# Editing a minibinder against an Actinomycetes BFN domain-containing protein

The target is a BFN domain-containing protein from Actinomycetes, or possibly one domain of it: MPSYVGRVGDDGGLVQVEVVGVRQHLADDEIVVLLLDPESELLVPILIGATEASAIASAQAGIVPPRPMTHDLLRDVLVATGSGLTRVEITRLQDGVFHAELVLSTGPRVDSRASDAIALALRFGCPVMCAAEVVAVAGVEVRATPTEQDLERFRRFLDVVTPEDFGTGQEPDDGPPGRPSTSG

The starting minibinder has 65 residues: SRMKEELDEALDRVKEMLKNGASKEEAADYGFDEAIFNKARSDDSPELIKAINREFFKKLEEILQ

Co-folded model of the target and the binder:
């Protein structure tokens, strides 16, 4: 399909997901970012690396490093060149890999890892969209029956997970890299 | 399936954690982690994963009462 500048995203099968947070597995070093589809109440775990986890967690915590890290720099370059990010789309899951696209405000679509797309979307404050088919295949039901609101308890549990849990990035534990607390 | 076997073992560990003095929150945290990460790496069909996951959370809720 050739690019039609007038057709934006154009997948009626996309749902908006909430980036709940990142979680490290207690038994090993694996890390996921958790995406919630509030309509289906499915939680999509996406395996990510520690660097990407730190980038996502720091954006959610509002931590601004004294020097731009990679995802901050990428945002700055887009802005400096007159572009922005309208949304990101996680479009398919194939062979265990989540494929994503950055939808730029100037119209182009850029291939991306899901982790990088999420980290950038959080910096721009734009929607993270996910194909409903991907949510259906990859999502985890977090309750046994439809009669209780176990998701609210789960959200409270996830709210206590912070960037310092992953030992990367500039956390409030007074890291030496010269980051002041929040005002800096 | 391997996912089911691993999640059944996780339930046994949740019971053991509680017997050994872990809080319900700590045990629930462990159980949620096992479900999330086993889903993230499972190759089973979506229908089977859904069924296993439902059964796991039902049993987990019963243990954590």
């Amino acid at each position: 399909m050739p690019s039609y500048v007038g057709r934006v995203g154009d997948d009626g099968g996309l749902v908006q997901v909430e980036v709940v947070g990142v979680r490290q597995h207690l038994a090993d070093d694996e890390i996921v970012v958790l995406l919630l589809d509030p309509e289906s109440e499915l939680l999509v775990p996406i395996l990510i690396g520690a660097t990407e986890a730190s980038a996502i967690a720091s954006a959610q915590a509002g931590i601004v490093p004294p020097r731009p890290m990679t995802h901050d720099l990428l945002r700055d370059v887009l802005v400096a060149t007159g572009s922005g990010l309208t949304r990101v789309e996680i479009t398919r899951l194939q062979d265990g890999v989540f494929h994503a696209e950055l939808v730029l405000s100037t119209g182009p679509r850029v291939d991306s890892r899901a982790s990088d797309a999420i980290a950038l979307a959080l910096r721009f404050g734009c929607p993270v969209m996910c194909a409903a088919e991907v949510v259906a295949v990859a999502g985890v039901e977090v309750r046994a029956t439809p009669t209780e609101q176990d998701l609210e308890r789960f959200r409270r549990f996830l709210d206590v997970v912070t960037p310092e849990d992953f030992g990367t990035g500039q956390e409030p534990d007074d890291g030496p890299p010269g980051r002041p607390s929040t005002s800096g | 399936s391997r996912m089911k076997e691993e999640l059944d073992e996780a339930l046994d560990r949740v019971k053991e954690m509680l017997k050994n003095g872990a809080s319900k929150e700590e045990a629930a945290d462990y159980g949620f982690d096992e479900a999330i990460f086993n889903k993230a790496r499972s190759d089973d069909s979506p229908e089977l994963i859904k069924a296993i996951n439902r059964e796991f959370f039902k049993k987990l809720e019963e243990i954590l009462q």

The site combines target strands bearing Arg23, His25, Glu30, Pro45 and Leu47, a loop from Gly139 to Arg143, and helical patches around Val137 and Phe157. The binder meets it with its second and third helices.

All structures and binding effects here are computer predictions, not measurements. Each candidate is made from, and compared with, the parent sequence, meaning the best design so far. Edits always refer to the binder.

## The strand face and its neighboring loop

The first candidate pairs p.Tyr30Gly with p.Pro46Val and is predicted to impair binding. Binder Pro46 rests against target Val137, while binder Tyr30 has no lasting contact. The candidate cannot be placed reliably on the target. Glycine may loosen helix 2, but either edit could be responsible.

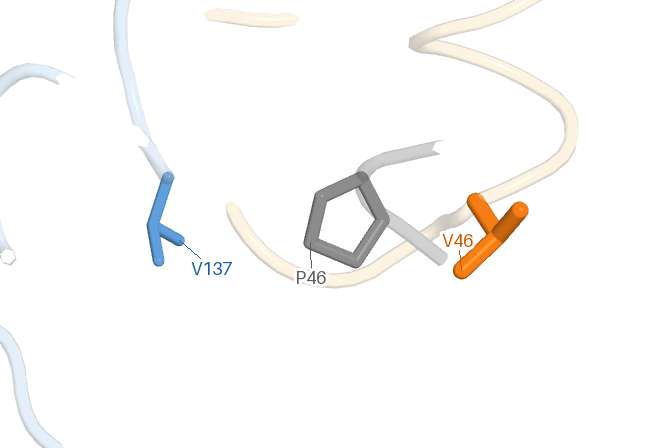
p.Pro46Val overlaid on the parent pose near target Val137, with the old side chain gray, the new one orange and the target blue. These views use one predicted model apiece and draw its polar contacts as dashes; the text goes by what most predictions agree on, which may be fewer bonds.

On its own, p.Phe37Asn is expected to reduce affinity. The binder's Phe37 ring lies across target Arg23, Gln24, His25, Glu30, Ile31 and Val32. No dependable pose emerges with asparagine, which is probably too small and polar to cover that surface.

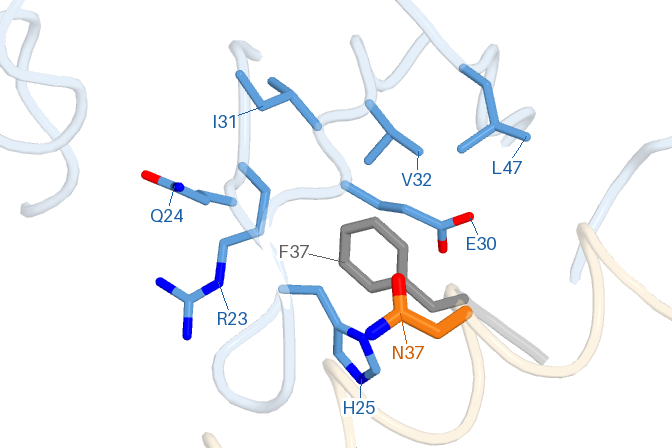
p.Phe37Asn overlaid on the parent pose beside target Arg23, His25, Glu30 and Val32.

The calculation also disfavors p.Phe37Asn combined with p.Ala28Gly. Binder Ala28 only grazes target Arg153. Placement is again uncertain, and losing the ring could be explanation enough.

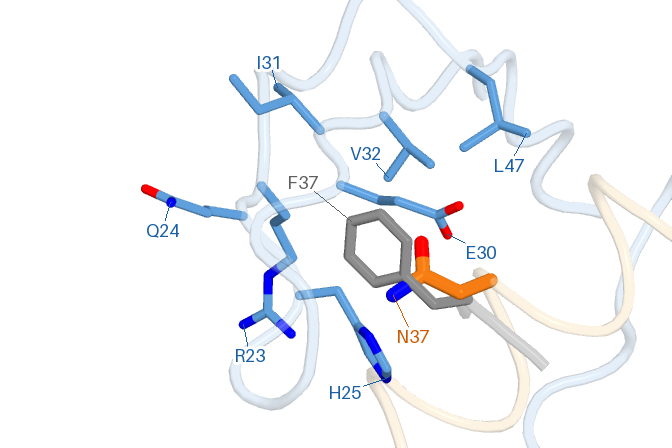
p.Phe37Asn with target Arg23 to His25, Glu30 to Val32, and Leu47.

Together, p.Arg54Pro, p.Phe57Tyr and p.Leu64Lys are predicted to impair binding. In the parent sequence, Arg54 forms a salt bridge with target Glu141, Phe57 lies along target Val140 to Arg143, and Leu64 brushes target Arg153. The new contacts are unresolved. Proline could disrupt helix 3 as well as remove the bridge, although its effect is not isolated.

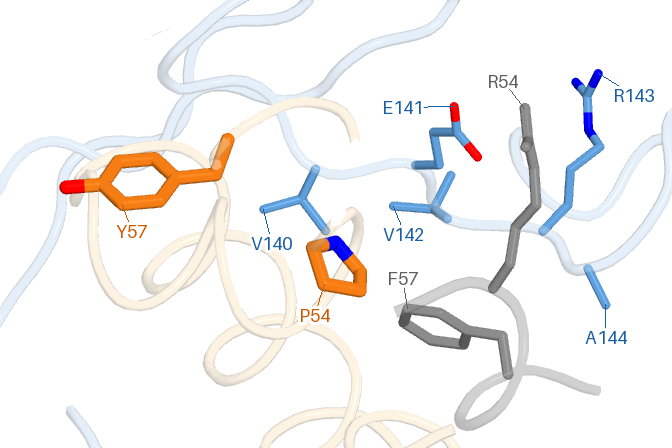
p.Phe57Tyr and p.Arg54Pro overlaid on the parent pose along target Val140 to Ala144.

With p.Glu61Pro, predicted binding is about unchanged, and the parent sequence stays. Binder Glu61 sits near target Asp150, another negative charge. Relieving that repulsion might offset proline's cost to the helix, but there is no trustworthy pose to support the idea.

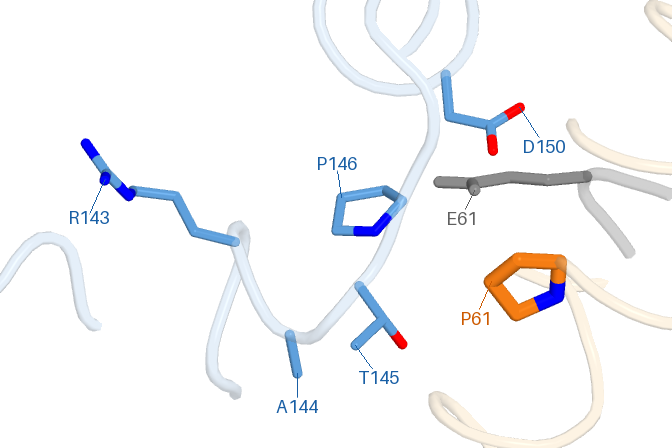
p.Glu61Pro near target Arg143 to Pro146 and Asp150.

The edit p.Asn53Met is disfavored by the calculation. Binder Asn53 hydrogen-bonds to the backbone of target Glu141. Methionine lacks the amide for that bond, a plausible cause, though the candidate's placement is unclear.

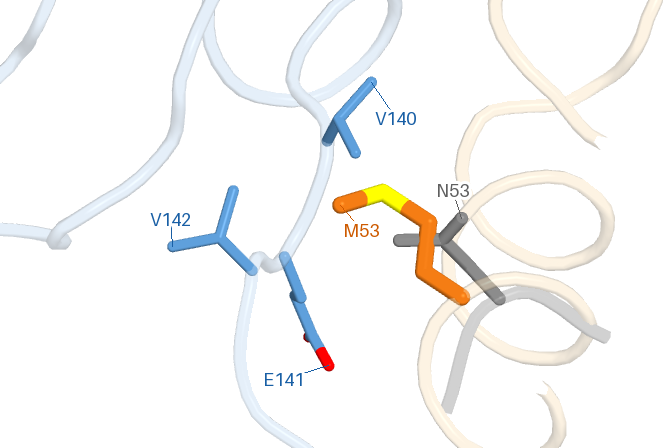
p.Asn53Met overlaid on the parent pose beside target Val140, Glu141 and Val142.

Next, p.Asp29Phe is expected to reduce affinity. Binder Asp29 leans on target Phe157, so an aromatic partner might seem suitable. Yet no convincing arrangement results, and the original contact does not explain the loss.

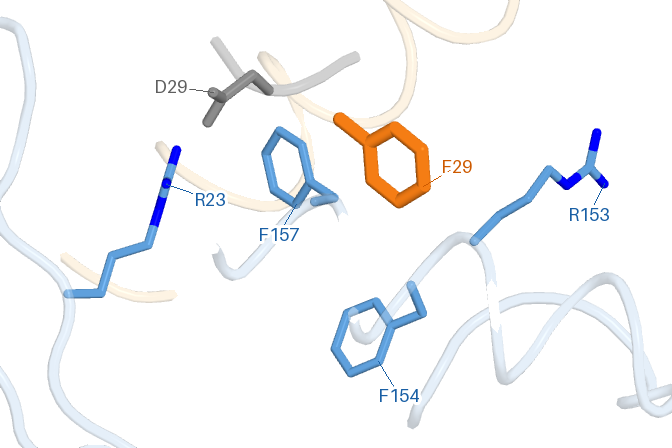
p.Asp29Phe among target Arg23, Arg153, Phe154 and Phe157.

## The backbone around target Val137 and the charged side chains

A candidate carrying p.Lys15Glu, p.Lys39Arg and p.Ala51Lys is predicted to improve binding greatly. Binder Lys39 hydrogen-bonds to the backbone of target Val137 and touches Ala138 and Val140. Arginine keeps these contacts, adds a backbone bond to target Ala138 and reaches Pro45. Elsewhere, binder Arg41 gains a hydrogen bond to target His25, while some packing on target Phe154 and Phe157 is lost.

Arginine's broad guanidinium group suits backbone carbonyls and may explain the gain. Binder positions 15 and 51 have no persistent target contact, but could contribute indirectly. All three edits enter the parent sequence.

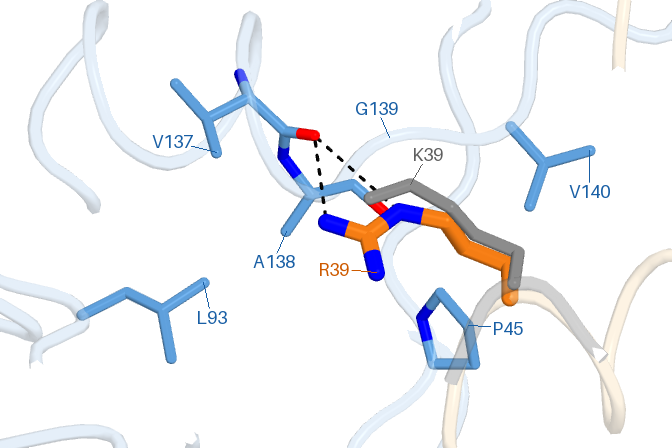
p.Lys39Arg with target Pro45 and Val137 to Val140.

The calculation strongly disfavors the combination of p.Arg13Lys, p.Asp33Asn and p.Arg41Gln. Binder position 33 trades its salt bridge with target Arg23 for a hydrogen bond and packing. Binder Arg41 bridges to target Asp28 and Glu30, whereas glutamine only hydrogen-bonds to Asp28 and touches Leu47. Binder position 13 stays out of contact, and the pose shifts. Neutralizing complementary charges is the likely cost.

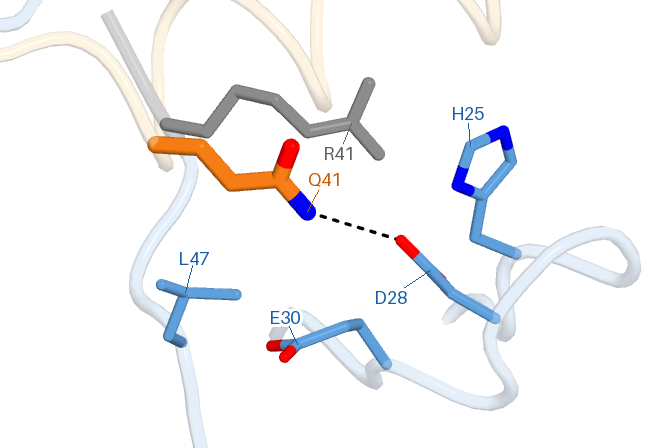
p.Arg41Gln with target His25, Asp28, Glu30 and Leu47.

Pairing p.Ala35Thr with p.Arg54Leu is expected to reduce affinity. Either residue at binder position 35 scarcely reaches target Val140. The clearer change is the loss of binder Arg54's salt bridge to target Glu141, which uncharged leucine merely skims.

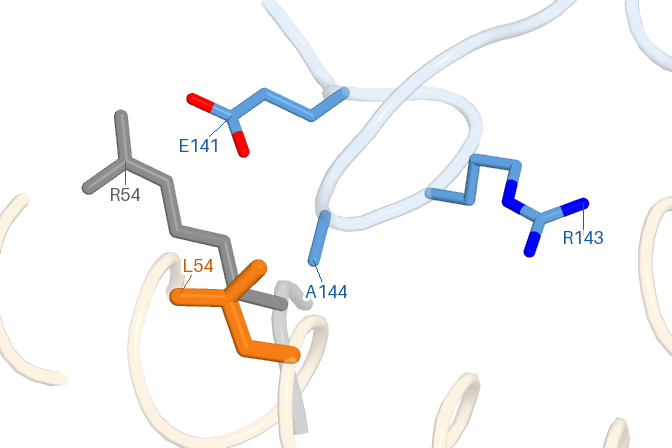
p.Arg54Leu beside target Glu141, Arg143 and Ala144.

Introducing p.Asp33Arg, p.Phe37Glu and p.Glu61Ile is predicted to impair binding severely. No reliable pose is found. Judging from the parent sequence, the edits set a positive charge against target Arg23 and swap the binder's ring for an acid near target Glu30. Those changes probably outweigh any relief from removing the charge near target Asp150.

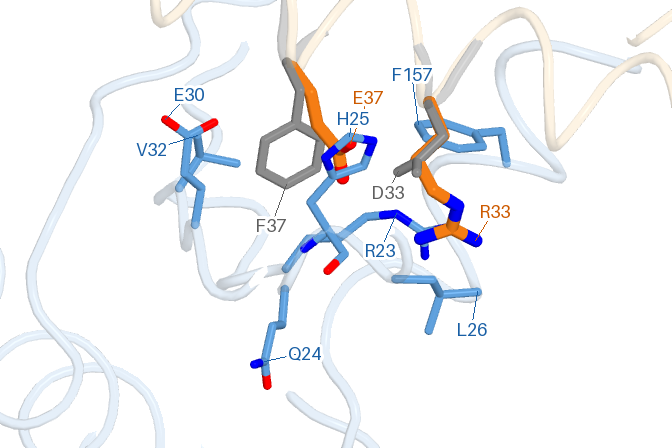
p.Phe37Glu and p.Asp33Arg overlaid on the parent pose near target Arg23, His25, Glu30 and Val32.

The single edit p.Arg41Lys is expected to enhance affinity. Lysine gives up the hydrogen bond to target His25, but keeps the salt bridges to Asp28 and Glu30 and settles against Glu30 and Leu47. Its slimmer tip may fit better while supplying the same charge. The edit joins the parent sequence.

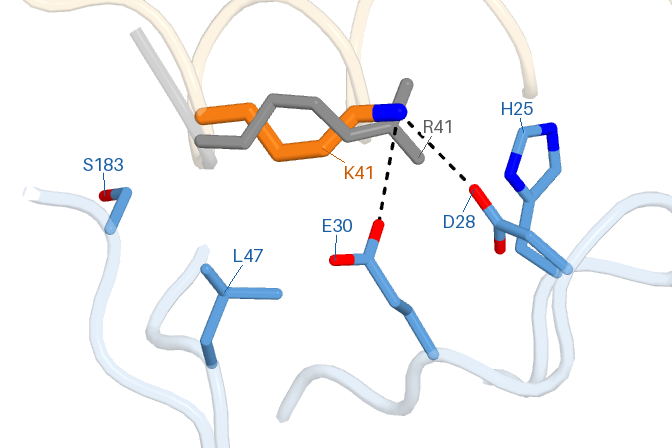
p.Arg41Lys among target His25, Asp28, Glu30 and Leu47.

The single edit p.Asp33Glu is disfavored by the calculation. Glutamate retains the bridge to target Arg23 and adds contacts with His25 and Leu26. However, binder Phe32 and Ile36 lose target Phe157, and Ile36 also leaves target Leu43. The longer side chain may disturb this hydrophobic packing by more than new contacts with target Arg153 and Phe154 repay.

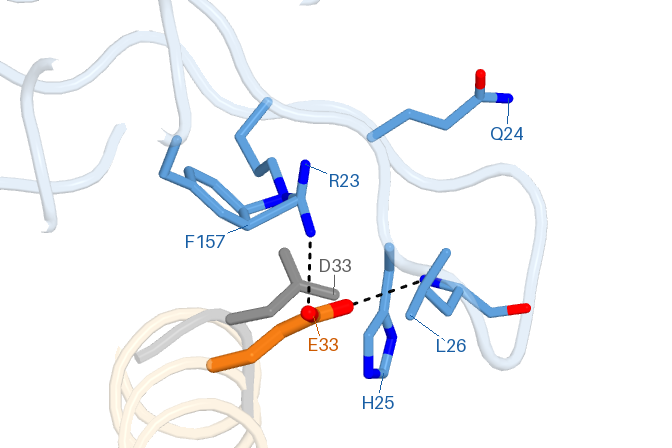
p.Asp33Glu with target Arg23 to Leu26 and Phe157.

Combining p.Asp33Ala, p.Arg39His and p.Leu64Ile is predicted to impair binding. Alanine forfeits the bridge to target Arg23. Histidine still touches target Ala138 and Val140 but makes none of arginine's backbone bonds, and isoleucine loses a faint contact with target Arg153. The missing polar interactions probably outweigh gains such as a bridge from binder Glu61 to target Arg143.

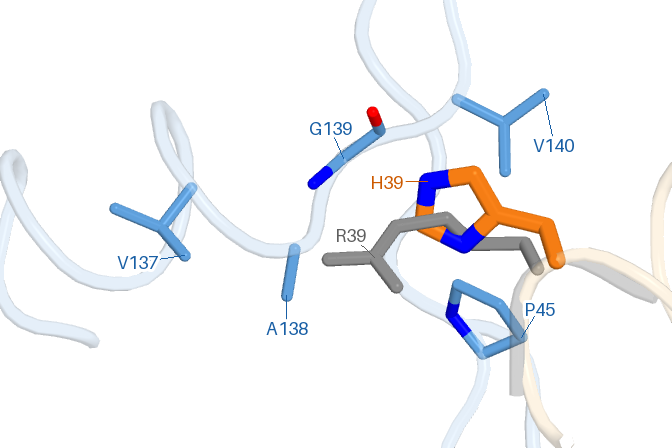
p.Arg39His beside target Pro45 and Val137 to Val140.

## Target Arg143, the strand face and the helical edge

The calculation favors p.Ile49Ala together with p.Glu61Asp. Binder Glu61 hydrogen-bonds to target Thr145 but lies near the like-charged Asp150. The shorter aspartate instead forms a salt bridge with target Arg143, plausibly exchanging repulsion for attraction.

Meanwhile, binder Lys50 gains a backbone bond to target Ala136, and binder Arg39 exchanges its contacts with target Pro45 and Ala138 for a backbone bond to Gly139. Binder position 49 has no stable target contact, though an indirect effect is possible. Both edits pass into the parent sequence.

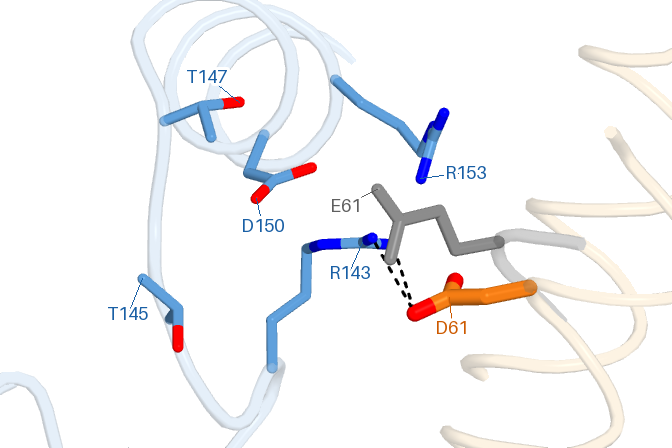
p.Glu61Asp near target Arg143, Thr145 and Asp150.

A candidate with p.Leu18Met and p.Phe37Leu is expected to reduce affinity. Binder position 18 remains off the interface. Of the ring's former partners, binder Leu37 reaches only target His25 and Glu30, and binder Lys41 loses its bridge to target Glu30. This suggests that the strand face needs breadth as well as hydrophobicity.

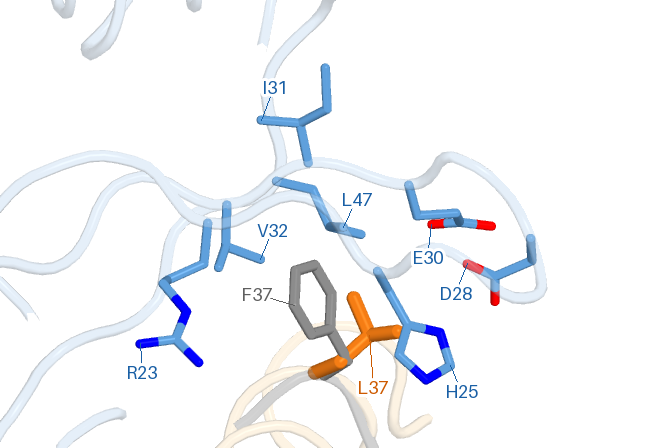
p.Phe37Leu with target Arg23, His25, Glu30 and Val32.

The edit p.Glu25Asp leaves expected affinity about the same and is not carried forward. The binder's salt bridge moves from target Arg156 to Arg153, so this edge seems to offer a partner to an acid of either length.

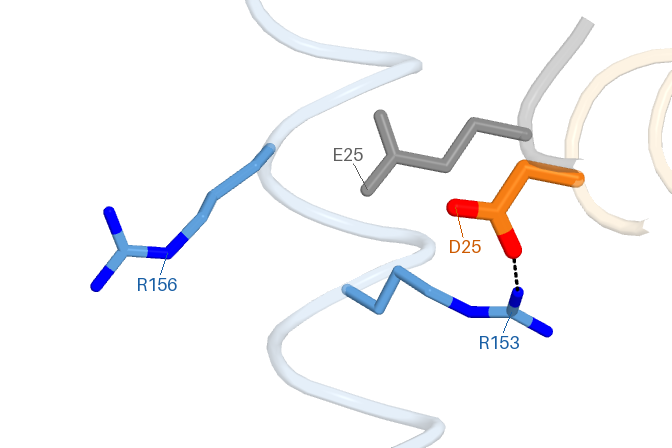
p.Glu25Asp beside target Arg153 and Arg156.

Together, p.Ala28Glu, p.Arg54Lys and p.Asp61Ser are predicted to impair binding. Binder position 28 makes no sustained contact, and binder Lys54 preserves the bridge to target Glu141. Serine loses both the packing and the bridge with target Arg143, the most evident cause, though the other edits may contribute.

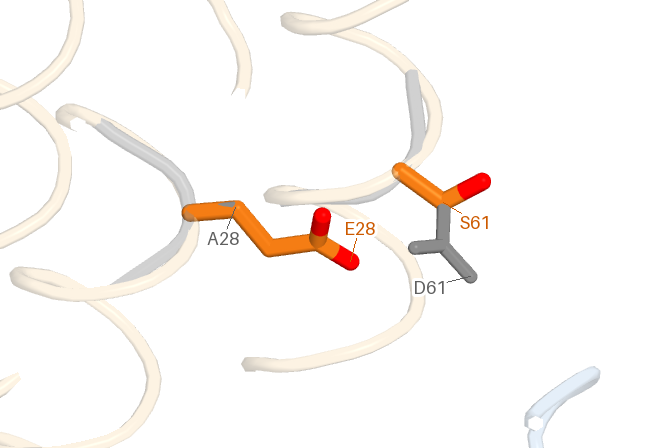
p.Asp61Ser and p.Ala28Glu, with the parent binder overlaid on the new pose and no target residue close enough to draw.

## What this target wants from a binder

The best design overall carries p.Lys15Glu, p.Lys39Arg, p.Arg41Lys, p.Ile49Ala, p.Ala51Lys and p.Glu61Asp. It has a confidently modelled interface and is predicted to bind far better than the starting design.

Its sequence is: SRMKEELDEALDRVEEMLKNGASKEEAADYGFDEAIFNRAKSDDSPELAKKINREFFKKLDEILQ

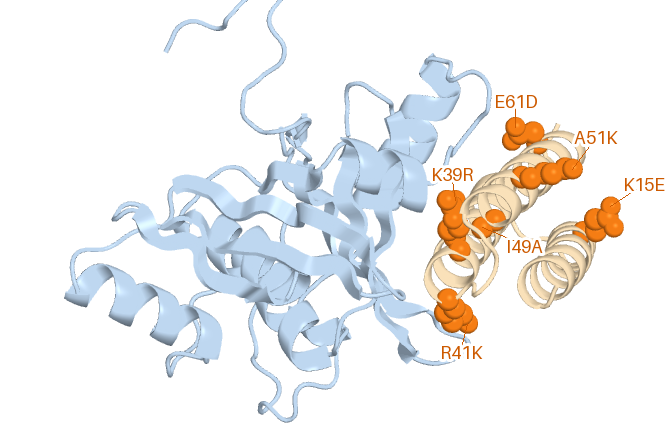
The whole final complex, with the target pale blue, the binder pale orange and side chains that differ from the start as orange spheres.

On binder helix 2, the predictions favor a broad aromatic ring flanked by matched charges. Phe37 covers the strand face, Asp33 pairs with target Arg23, and Lys41 pairs with target Asp28 and Glu30. Binder Arg39 supplies hydrogen bonds to the target backbone at Val137 and Gly139, while binder Phe32, Ile36 and Ala40 provide hydrophobic packing.

On binder helix 3, the favored design lays Phe57 along the target loop, with a positive residue at 54 facing target Glu141 and a short acid at 61 facing target Arg143. Support for binder positions 39, 54 and 57, and for Asp61, comes from combined edits and is less certain.

The predictions argue against shrinking the ring at binder position 37, neutralizing those salt bridges, or placing large hydrophobic residues at binder Asp29 and Asn53. Even edits that preserve charge need care: the calculation prefers lysine to arginine at binder position 41, and aspartate to glutamate at 33.